Nanobody mutants against a polymerase nucleotidyl transferase domain-containing protein

The target was a polymerase nucleotidyl transferase domain-containing protein from the FCB group, possibly a single domain of it: MGISDQTIEKLRKFCKSCGINTMYLFGSYARNEADSASDLDLLVVFDDNLQLSYLDVLKLKEELEKLTGTRIDLLEEKAIRNPLRRKRILEERVLLYAS

The starting binder was this nanobody, numbered sequentially rather than by an antibody scheme: EVQLVESGGGLVQPGGSLRLSCAASGFYFDLFPMSWVRQAPGKGLEWVSYINRYGDTTNYADSVKGRFTISRDNSKNTLYLQMNSLRAEDTASYYCARLNKSSGRNNVWGQGTLVTVSS

A model of the two together, with the target as the first chain:
């Protein structure tokens, strides 16, 4: 199960509206293994003038869920601490938006 | 869709006051620091003032300190510049800017509002 072009366009507009510099797809959607119960896993880099709190990111995740109608796992690239997880994500990620 | 619209400019005598507004739409205004920038006729851009996303940290160019006040109302998606004790050298087009990157890349600008200070 993949992401529709309409959903990709919604995601791109969202990136512009909240200062996301780069957005990638990862996880089951990036591997083309998603089903109707799968989270949409998104990896983001924010513009450097934005100093977002955990609560800000949670609110943006909720706005993304409203926009897409899908459960969202929203991960900041800088927040990846585990080297094995980082390697796996970098290997599978698919670019959705770059400013 | 991301848009900034300045208003409140006009002709004013030296020593007068004006209040500029910048209406924001199409983005999450309360996430972004903002600035006012001006351009005098025939001159380059000059940074005027900065405000953080919460409105609790502000900075000003030396040329305007003590005379200009930047503020914001996040519930109304609006940025303000109160300009007091205006001088002829304050004559310029004033632009509000949404600050994305320190490099200036991806910053969003309004179309500007003209302030003319003349006796």
């Amino acid at each position: 199960m993949g992401i529709s072009d309409q959903t990709i366009e919604k995601l791109r507009k969202f990136c512009k509206s909240c200062g996301i510099n780069t957005m990638y797809l990862f996880g089951s959607y990036a591997r083309n293994e998603a089903d109707s119960a799968s989270d949409l896993d998104l990896l983001v880099v924010f513009d450097d003038n934005l100093q977002l709190s955990y609560l800000d990111v949670l609110k943006l995740k909720e706005e993304l869920e409203k926009l897409t109608g899908t459960r969202i796992d929203l991960l900041e690239e800088k927040a990846i601490r585990n080297p094995l997880r980082r390697k796996r994500i970098l290997e599978e990620r698919v670019l959705l938006y770059a400013s | 869709e991301v848009q900034l619209v300045e208003s409140g400019g006009g002709l004013v005598q030296p020593g007068g006051s004006l209040r500029l507004s910048c209406a924001a739409s199409g983005f999450y205004f309360d996430l972004f620091p903002m600035s006012w920038v001006r351009q005098a006729p025939g001159k380059g851009l000059e940074w005027v003032s900065y405000i953080n996303r919460y409105g609790d940290t502000t900075n000003y160019a030396d040329s305007v300190k003590g005379r200009f006040t930047i503020s914001r109302d996040n519930s109304k998606n609006t940025l303000y510049l109160q300009m007091n004790s205006l001088r002829a050298e304050d004559t310029a087009s004033y632009y509000c800017a949404r600050l994305n990157k320190s490099s200036g890349r991806n910053n969003v600008w309004g179309q500007g509002t003209l302030v003319t200070v003349s006796s």

Every structure and outcome below came from computational prediction, and none was measured.

Against the starting sequence, phenylalanine in place of the binder's Leu99 was predicted to lose on binding. This CDR3 leucine had only grazed the target's Asn49 and Leu50, and the mutant could not be placed reliably. The larger, rigid ring may have lacked room beside that target loop.

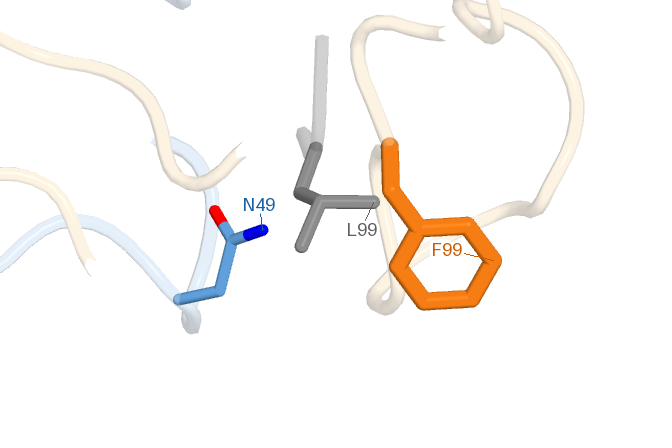
Phenylalanine (orange) in place of Leu99 (gray), with the target's Asn49 in blue. These views use one predicted model apiece and draw its polar contacts as dashes; the text counts only contacts that most of the models share.

When leucine was introduced in place of the binder's Phe27, predicted binding held about steady. Both side chains rested against Ser17, in a target helix, so leucine seemed an adequate substitute at this CDR1 position. CDR3 lost some hydrogen bonds and gained others. The change was not kept, and the starting design remained the parent sequence.

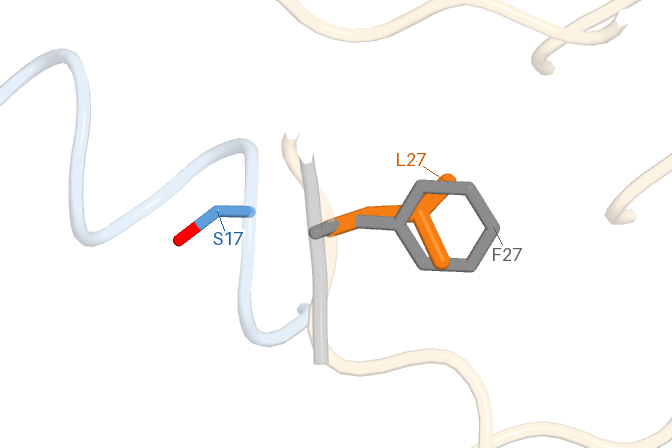
Leucine in place of Phe27, with the target's Ser17.

With histidine in place of Pro33 in CDR1, the computed verdict for binding was impairment. Proline had made only marginal contact with the target's Asn49, and the mutant had no dependable position on the target. So light a contact explained little, though proline may have helped hold the loop in shape.

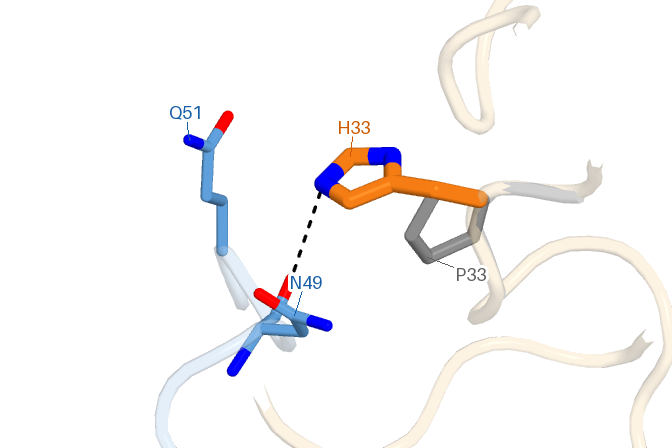
Histidine in place of Pro33, with the target's Asn49 and Gln51.

The mutant with aspartate in place of Phe27, modelled with the target, was seemingly a far weaker binder. The ring had lain against the target's Ser17, and no trustworthy complex emerged without it. Since leucine had been tolerated, the position probably suited a hydrophobic side chain better than a short, charged one.

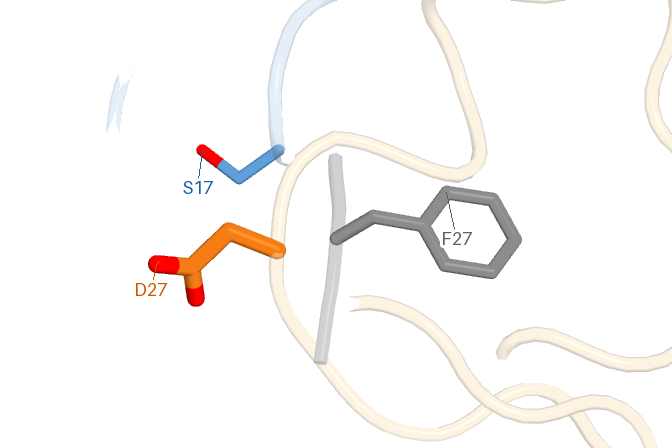
Aspartate in place of Phe27, laid onto the parent's pose, with the target's Ser17.

With threonine in place of Phe32 in CDR1, binding was predicted to be greatly reduced. Phenylalanine had covered the target's Cys18, Gly19 and Leu50, spanning the end of a helix and a neighbouring loop. The mutant's placement was uncertain, presumably because a small, polar side chain could not cover that largely nonpolar patch.

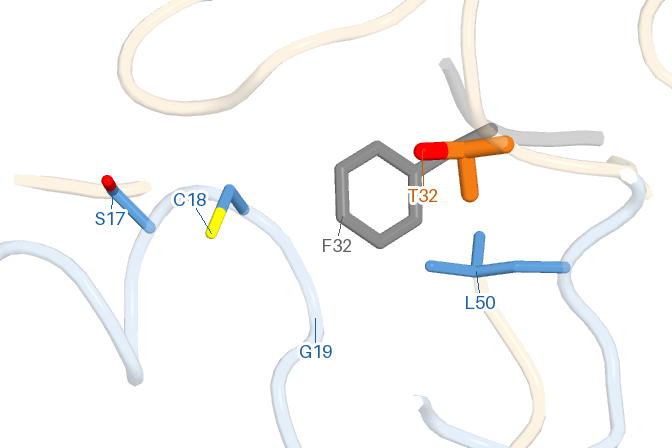
Threonine in place of Phe32, with the target's Ser17, Cys18, Gly19 and Leu50.

Against the parent sequence, serine in place of Arg53 was predicted to lose heavily on binding. This CDR2 arginine had formed a salt bridge with the target's Asp56, and the mutant found no convincing fit. Serine had neither the charge nor the reach for that pairing, which suggested that the bridge was an anchor.

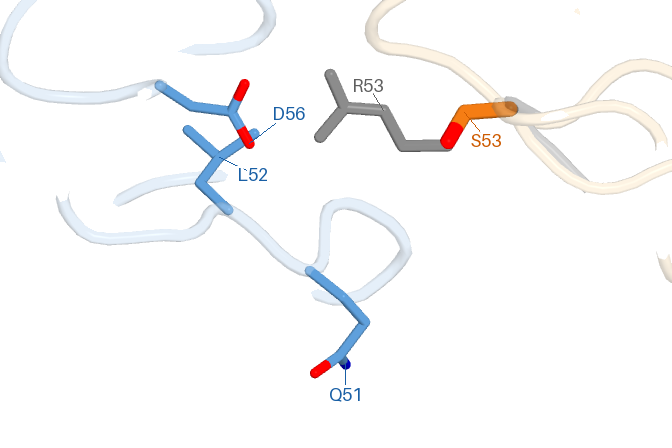
Serine in place of Arg53, laid onto the parent's pose, with the target's Gln51, Leu52 and Asp56.

When arginine was introduced in place of Asn100 in CDR3, predicted binding declined. Asparagine had nestled against the target's Asp47 and hydrogen-bonded to it, while its backbone paired with that of the target's Asn49. The mutant could not be positioned with confidence. Despite the favourable charge, arginine may have been too long for so close an approach.

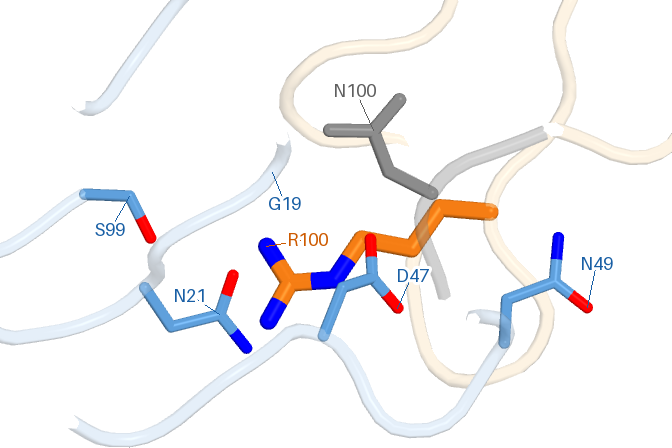
Arginine in place of Asn100, with target residues including Asn21, Asp47 and Asn49.

With arginine in place of Gly26, glutamine in place of Phe27 and serine in place of Asn100, the computed verdict for the binder was severe impairment. The two CDR1 positions had met the target's Ser17, glycine only faintly, while the CDR3 asparagine had bonded to the target's Asp47 and Asn49. No reliable complex was obtained. Losing hydrophobic character at position 27 was a plausible cause, but the changes could not be separated.

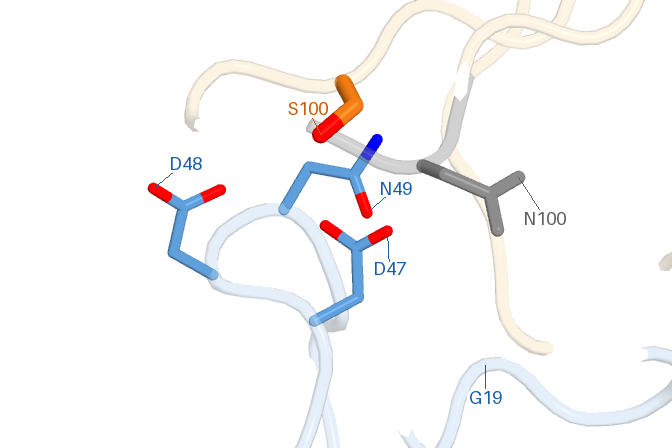
Serine in place of Asn100, with the target's Gly19, Asp47, Asp48 and Asn49.

The mutant with glutamate in place of Gly26, modelled with the target, was seemingly a stronger binder, and it became the parent sequence. Old and new residues alike only brushed the target's Ser17, so direct contacts did not explain the gain. Attraction between the new negative charge in CDR1 and the target's nearby Lys13 was one possibility, although no salt bridge was seen.

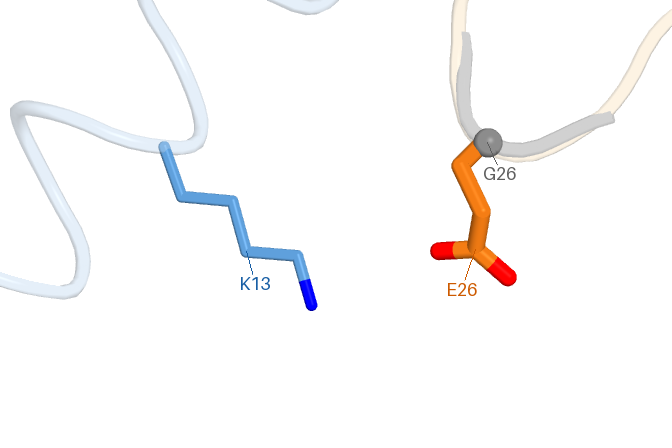
Glutamate in place of Gly26, with the target's Lys13.

With glutamate in place of the binder's Phe27, arginine in place of Lys101 and leucine in place of Ser102, binding was predicted to be sharply reduced. In the parent, Phe27 had leaned on the target's Ser17, Lys101 had contacted its Asp47 and Asn49, and Ser102 had hydrogen-bonded to its Asp48. The mutant's arrangement on the target was unresolved. A charge at position 27 or the missing serine hydroxyl could have hurt, but no single cause was isolated.

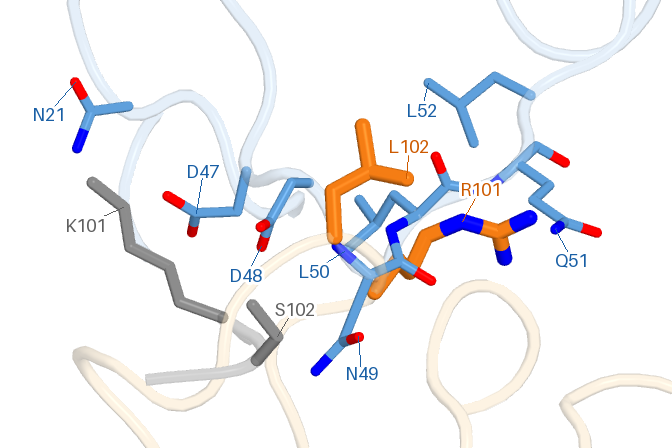
Arginine in place of Lys101 and leucine in place of Ser102, laid onto the parent's pose, with the target's Asn21 and Asp47 through Leu52.

Against the parent sequence, glutamine in place of Leu99 in CDR3 was predicted to lose on binding. Leucine had skimmed the target's Asn49 and Leu50, whereas glutamine skimmed only Asn49, and the binder's framework residue Val2 came away from the target's Lys16. Taken with the phenylalanine mutant, this suggested a preference for a medium-sized aliphatic side chain, perhaps to support the loop.

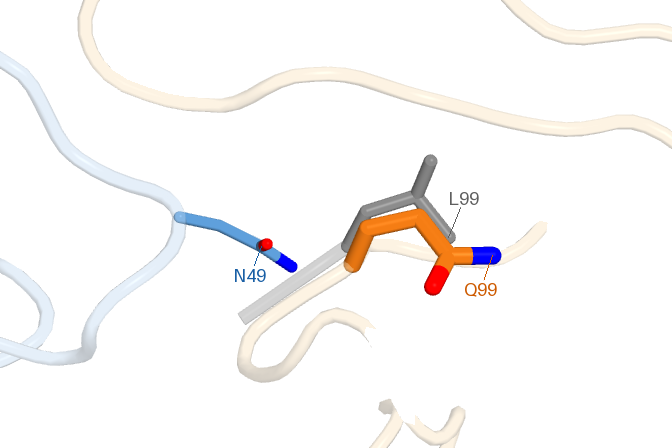
Glutamine in place of Leu99, with the target's Asn49.

When leucine was introduced in place of the binder's Phe27, now beside Glu26, predicted binding declined. Leucine did not keep the ring's contact with the target's Ser17, and the binder's Tyr28 lost both its backbone hydrogen bond to that serine and its packing against the target's Phe14. New contacts from the binder's Val2, Arg98 and Leu99 apparently did not compensate. The earlier tolerance of leucine thus seemed to depend on the neighbouring residue.

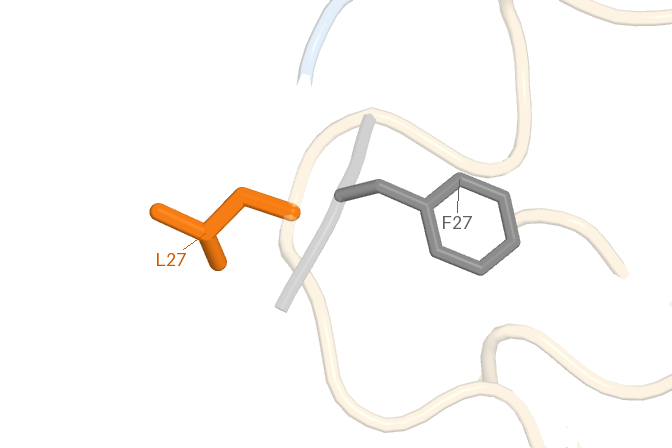
Leucine in place of Phe27, with the parent binder laid onto the new pose and no target residue close enough to draw.

With tryptophan in place of Tyr28 in CDR1, the computed verdict was impaired binding. Tyrosine had lain across the target's Phe14, Ser17, Cys18, Leu60 and Glu63. Tryptophan kept most of this, along with the backbone hydrogen bond to Ser17, but traded Phe14 for Lys59. The binder's Val2 and Leu31 also lost contact with the target's Lys16 and Leu60 respectively, so the larger ring may have pushed other parts of the binder away.

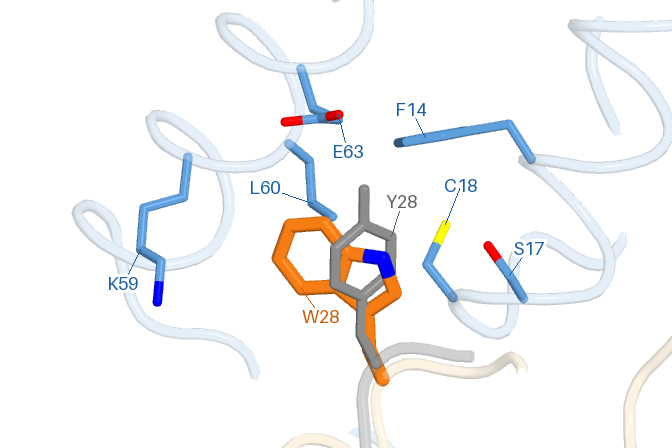
Tryptophan in place of Tyr28, with the target's Phe14, Ser17, Cys18, Lys59, Leu60 and Glu63.

The mutant with serine in place of Lys101 was modelled as a stronger binder, and it became the parent sequence. Serine still sat against the target's Asp47, although this position lost its backbone hydrogen bond to the target's Asn49. The binder's Leu99 gained such a bond, its Arg105 settled against the target's Ser99, and its Asn106 switched its hydrogen bond from that serine to Asp47. Lysine had formed no salt bridge, and a smaller residue may have let CDR3 seat better.

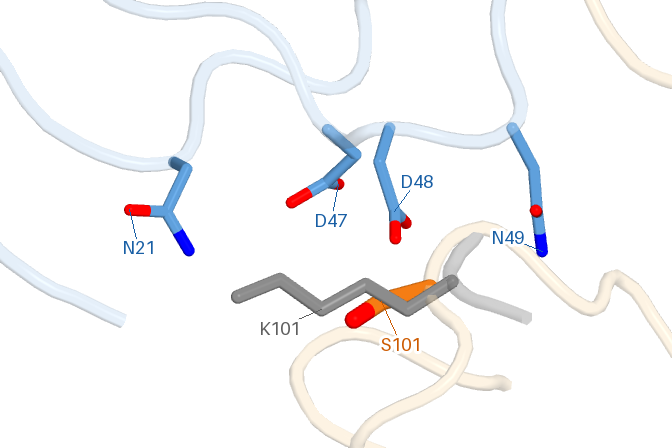
Serine in place of Lys101, with the target's Asn21, Asp47, Asp48 and Asn49.

With alanine in place of the binder's Ser101, binding was expected to be reduced. Alanine lay against the target's Asn49 instead of Asp47, and the binder's Asn100 gave up its hydrogen bond to Asp47 as CDR3 formed new ones to the target's Asn21. The binder's Pro33 gained packing, while its Val2 and Leu31 lost some. Small size alone seemed insufficient, and the hydroxyl probably helped align the loop.

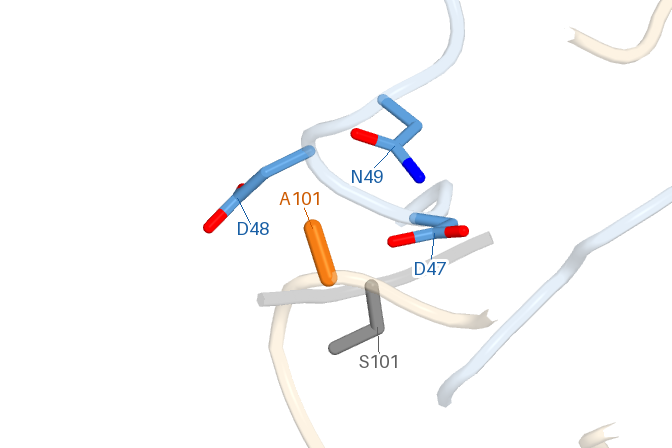
Alanine in place of Ser101, with the target's Asp47, Asp48 and Asn49.

Against the parent sequence, phenylalanine in place of Leu31 in CDR1 was predicted roughly to tie on binding. The ring kept leucine's contacts with the target's Cys18, Leu52 and Leu60 and also reached Asp56. However, the binder's Tyr28 left the target's Phe14 and CDR3 contacts shifted, so gains and losses may have cancelled. The parent sequence stayed as it was.

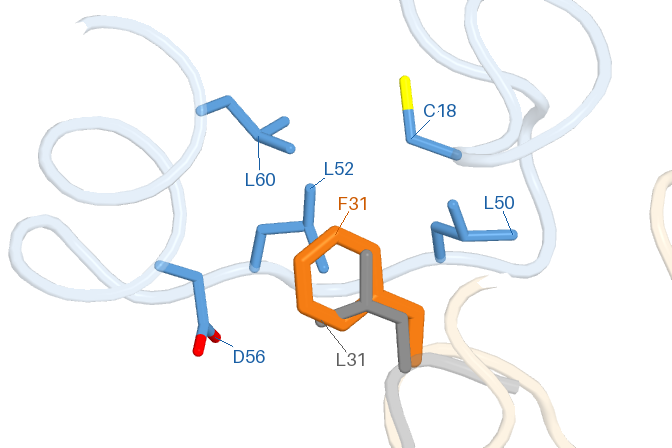
Phenylalanine in place of Leu31, with the target's Cys18, Leu50, Leu52, Asp56 and Leu60.

When the binder received phenylalanine in place of Leu31, serine in place of Asn100 and proline in place of Gly104, predicted binding improved, and all three changes were carried forward. The ring again reached the target's Asp56, and the binder's Tyr28 gained contact with the target's Lys59. In CDR3, Ser100 kept a hydrogen bond to the target's Asp47 but not asparagine's bonds to Asn49. The binder's Ser101 now bonded to Asp47 through both backbone and side chain, while its Ser102 and Asn106 lost bonds to the target's Asp48 and Asp47 respectively. Proline, like glycine, made no lasting target contact, but may have stiffened the loop. Since phenylalanine alone had tied, the gain probably needed one or both CDR3 changes.

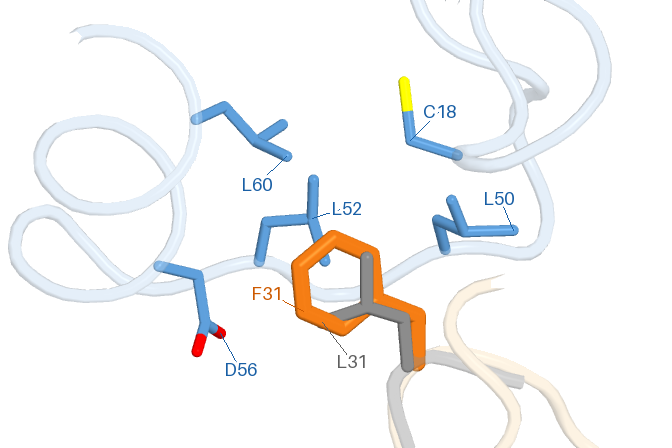
Phenylalanine in place of Leu31 in the combined mutant, with the target's Cys18, Leu50, Leu52, Asp56 and Leu60.

With tryptophan in place of the binder's Phe27, the computed verdict for binding was severe impairment. Phenylalanine had rested on the target's Ser17, whereas tryptophan lay against Lys59 and Glu63 on another helical stretch of the target. The move suggested that the bulkier ring did not fit the original site and disturbed the binder's seating.

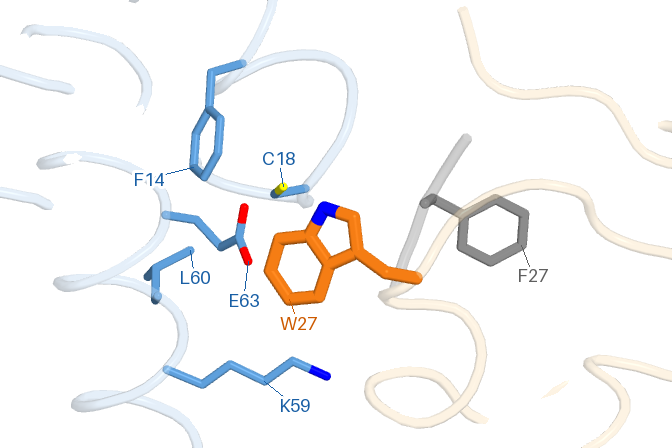
Tryptophan in place of Phe27, with the parent binder laid onto the new pose and the target's Phe14, Cys18, Lys59, Leu60 and Glu63.

The mutant with lysine in place of Ser100, modelled with the target, was seemingly a weaker binder. Lysine replaced serine's hydrogen bond to the target's Asp47 with packing and a salt bridge. However, the binder's Ser101 lost hydrogen bonds to the target's Asp47 and Asp48, and its Ser102 lost its bond to the target's Asn21. As with arginine earlier, a long side chain here probably cost more in fit than its charge repaid.

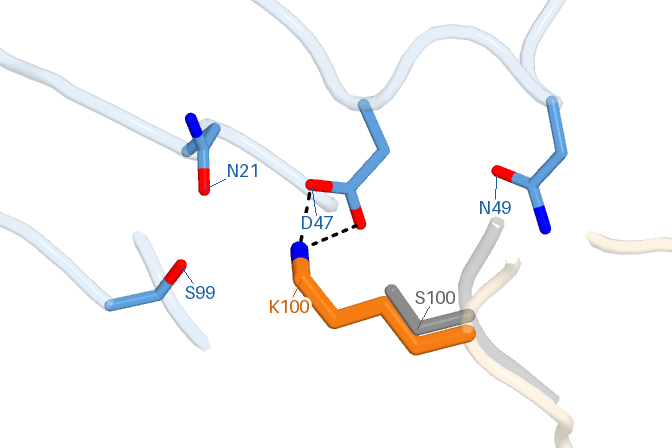
Lysine in place of Ser100, with the target's Asn21, Asp47, Asn49 and Ser99.

The best design overall carried glutamate in place of Gly26, phenylalanine in place of Leu31, serine in place of both Asn100 and Lys101, and proline in place of Gly104. It was predicted to bind far better than the start, with moderate confidence in its modelled interface.

Its sequence was: EVQLVESGGGLVQPGGSLRLSCAASEFYFDFFPMSWVRQAPGKGLEWVSYINRYGDTTNYADSVKGRFTISRDNSKNTLYLQMNSLRAEDTASYYCARLSSSSPRNNVWGQGTLVTVSS

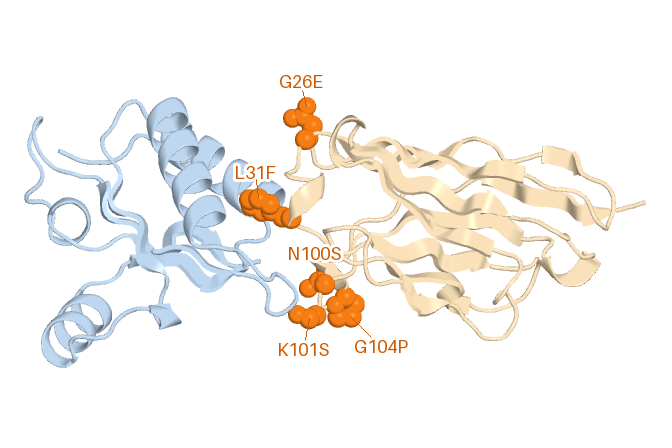
The whole final complex, with the target in pale blue, the binder in pale orange and side chains that differ from the start as orange spheres.

The predictions favoured a binder that laid a hydrophobic CDR1 over the target's Ser17, Cys18, Gly19 and nearby leucines. In the binder, that meant phenylalanine at positions 27 and 32, tyrosine at 28, and leucine or phenylalanine at 31, with Arg53 in CDR2 paired to the target's Asp56. They also favoured glutamate at 26, proline at 33 and leucine at 99, for reasons the contacts left unclear. Opposite the target's loop from Asp47 to Asn49, they favoured short hydrogen-bonding side chains at binder positions 100 to 102, although Ser100 and Pro104 were supported only as part of a combination.

Predicted binding suffered with tryptophan at binder position 27 or 28, an acidic residue at 27, or a small polar residue at 32 or 53. The predictions also argued for avoiding long, positively charged side chains at 100 and 101, even though the target loop facing them was acidic.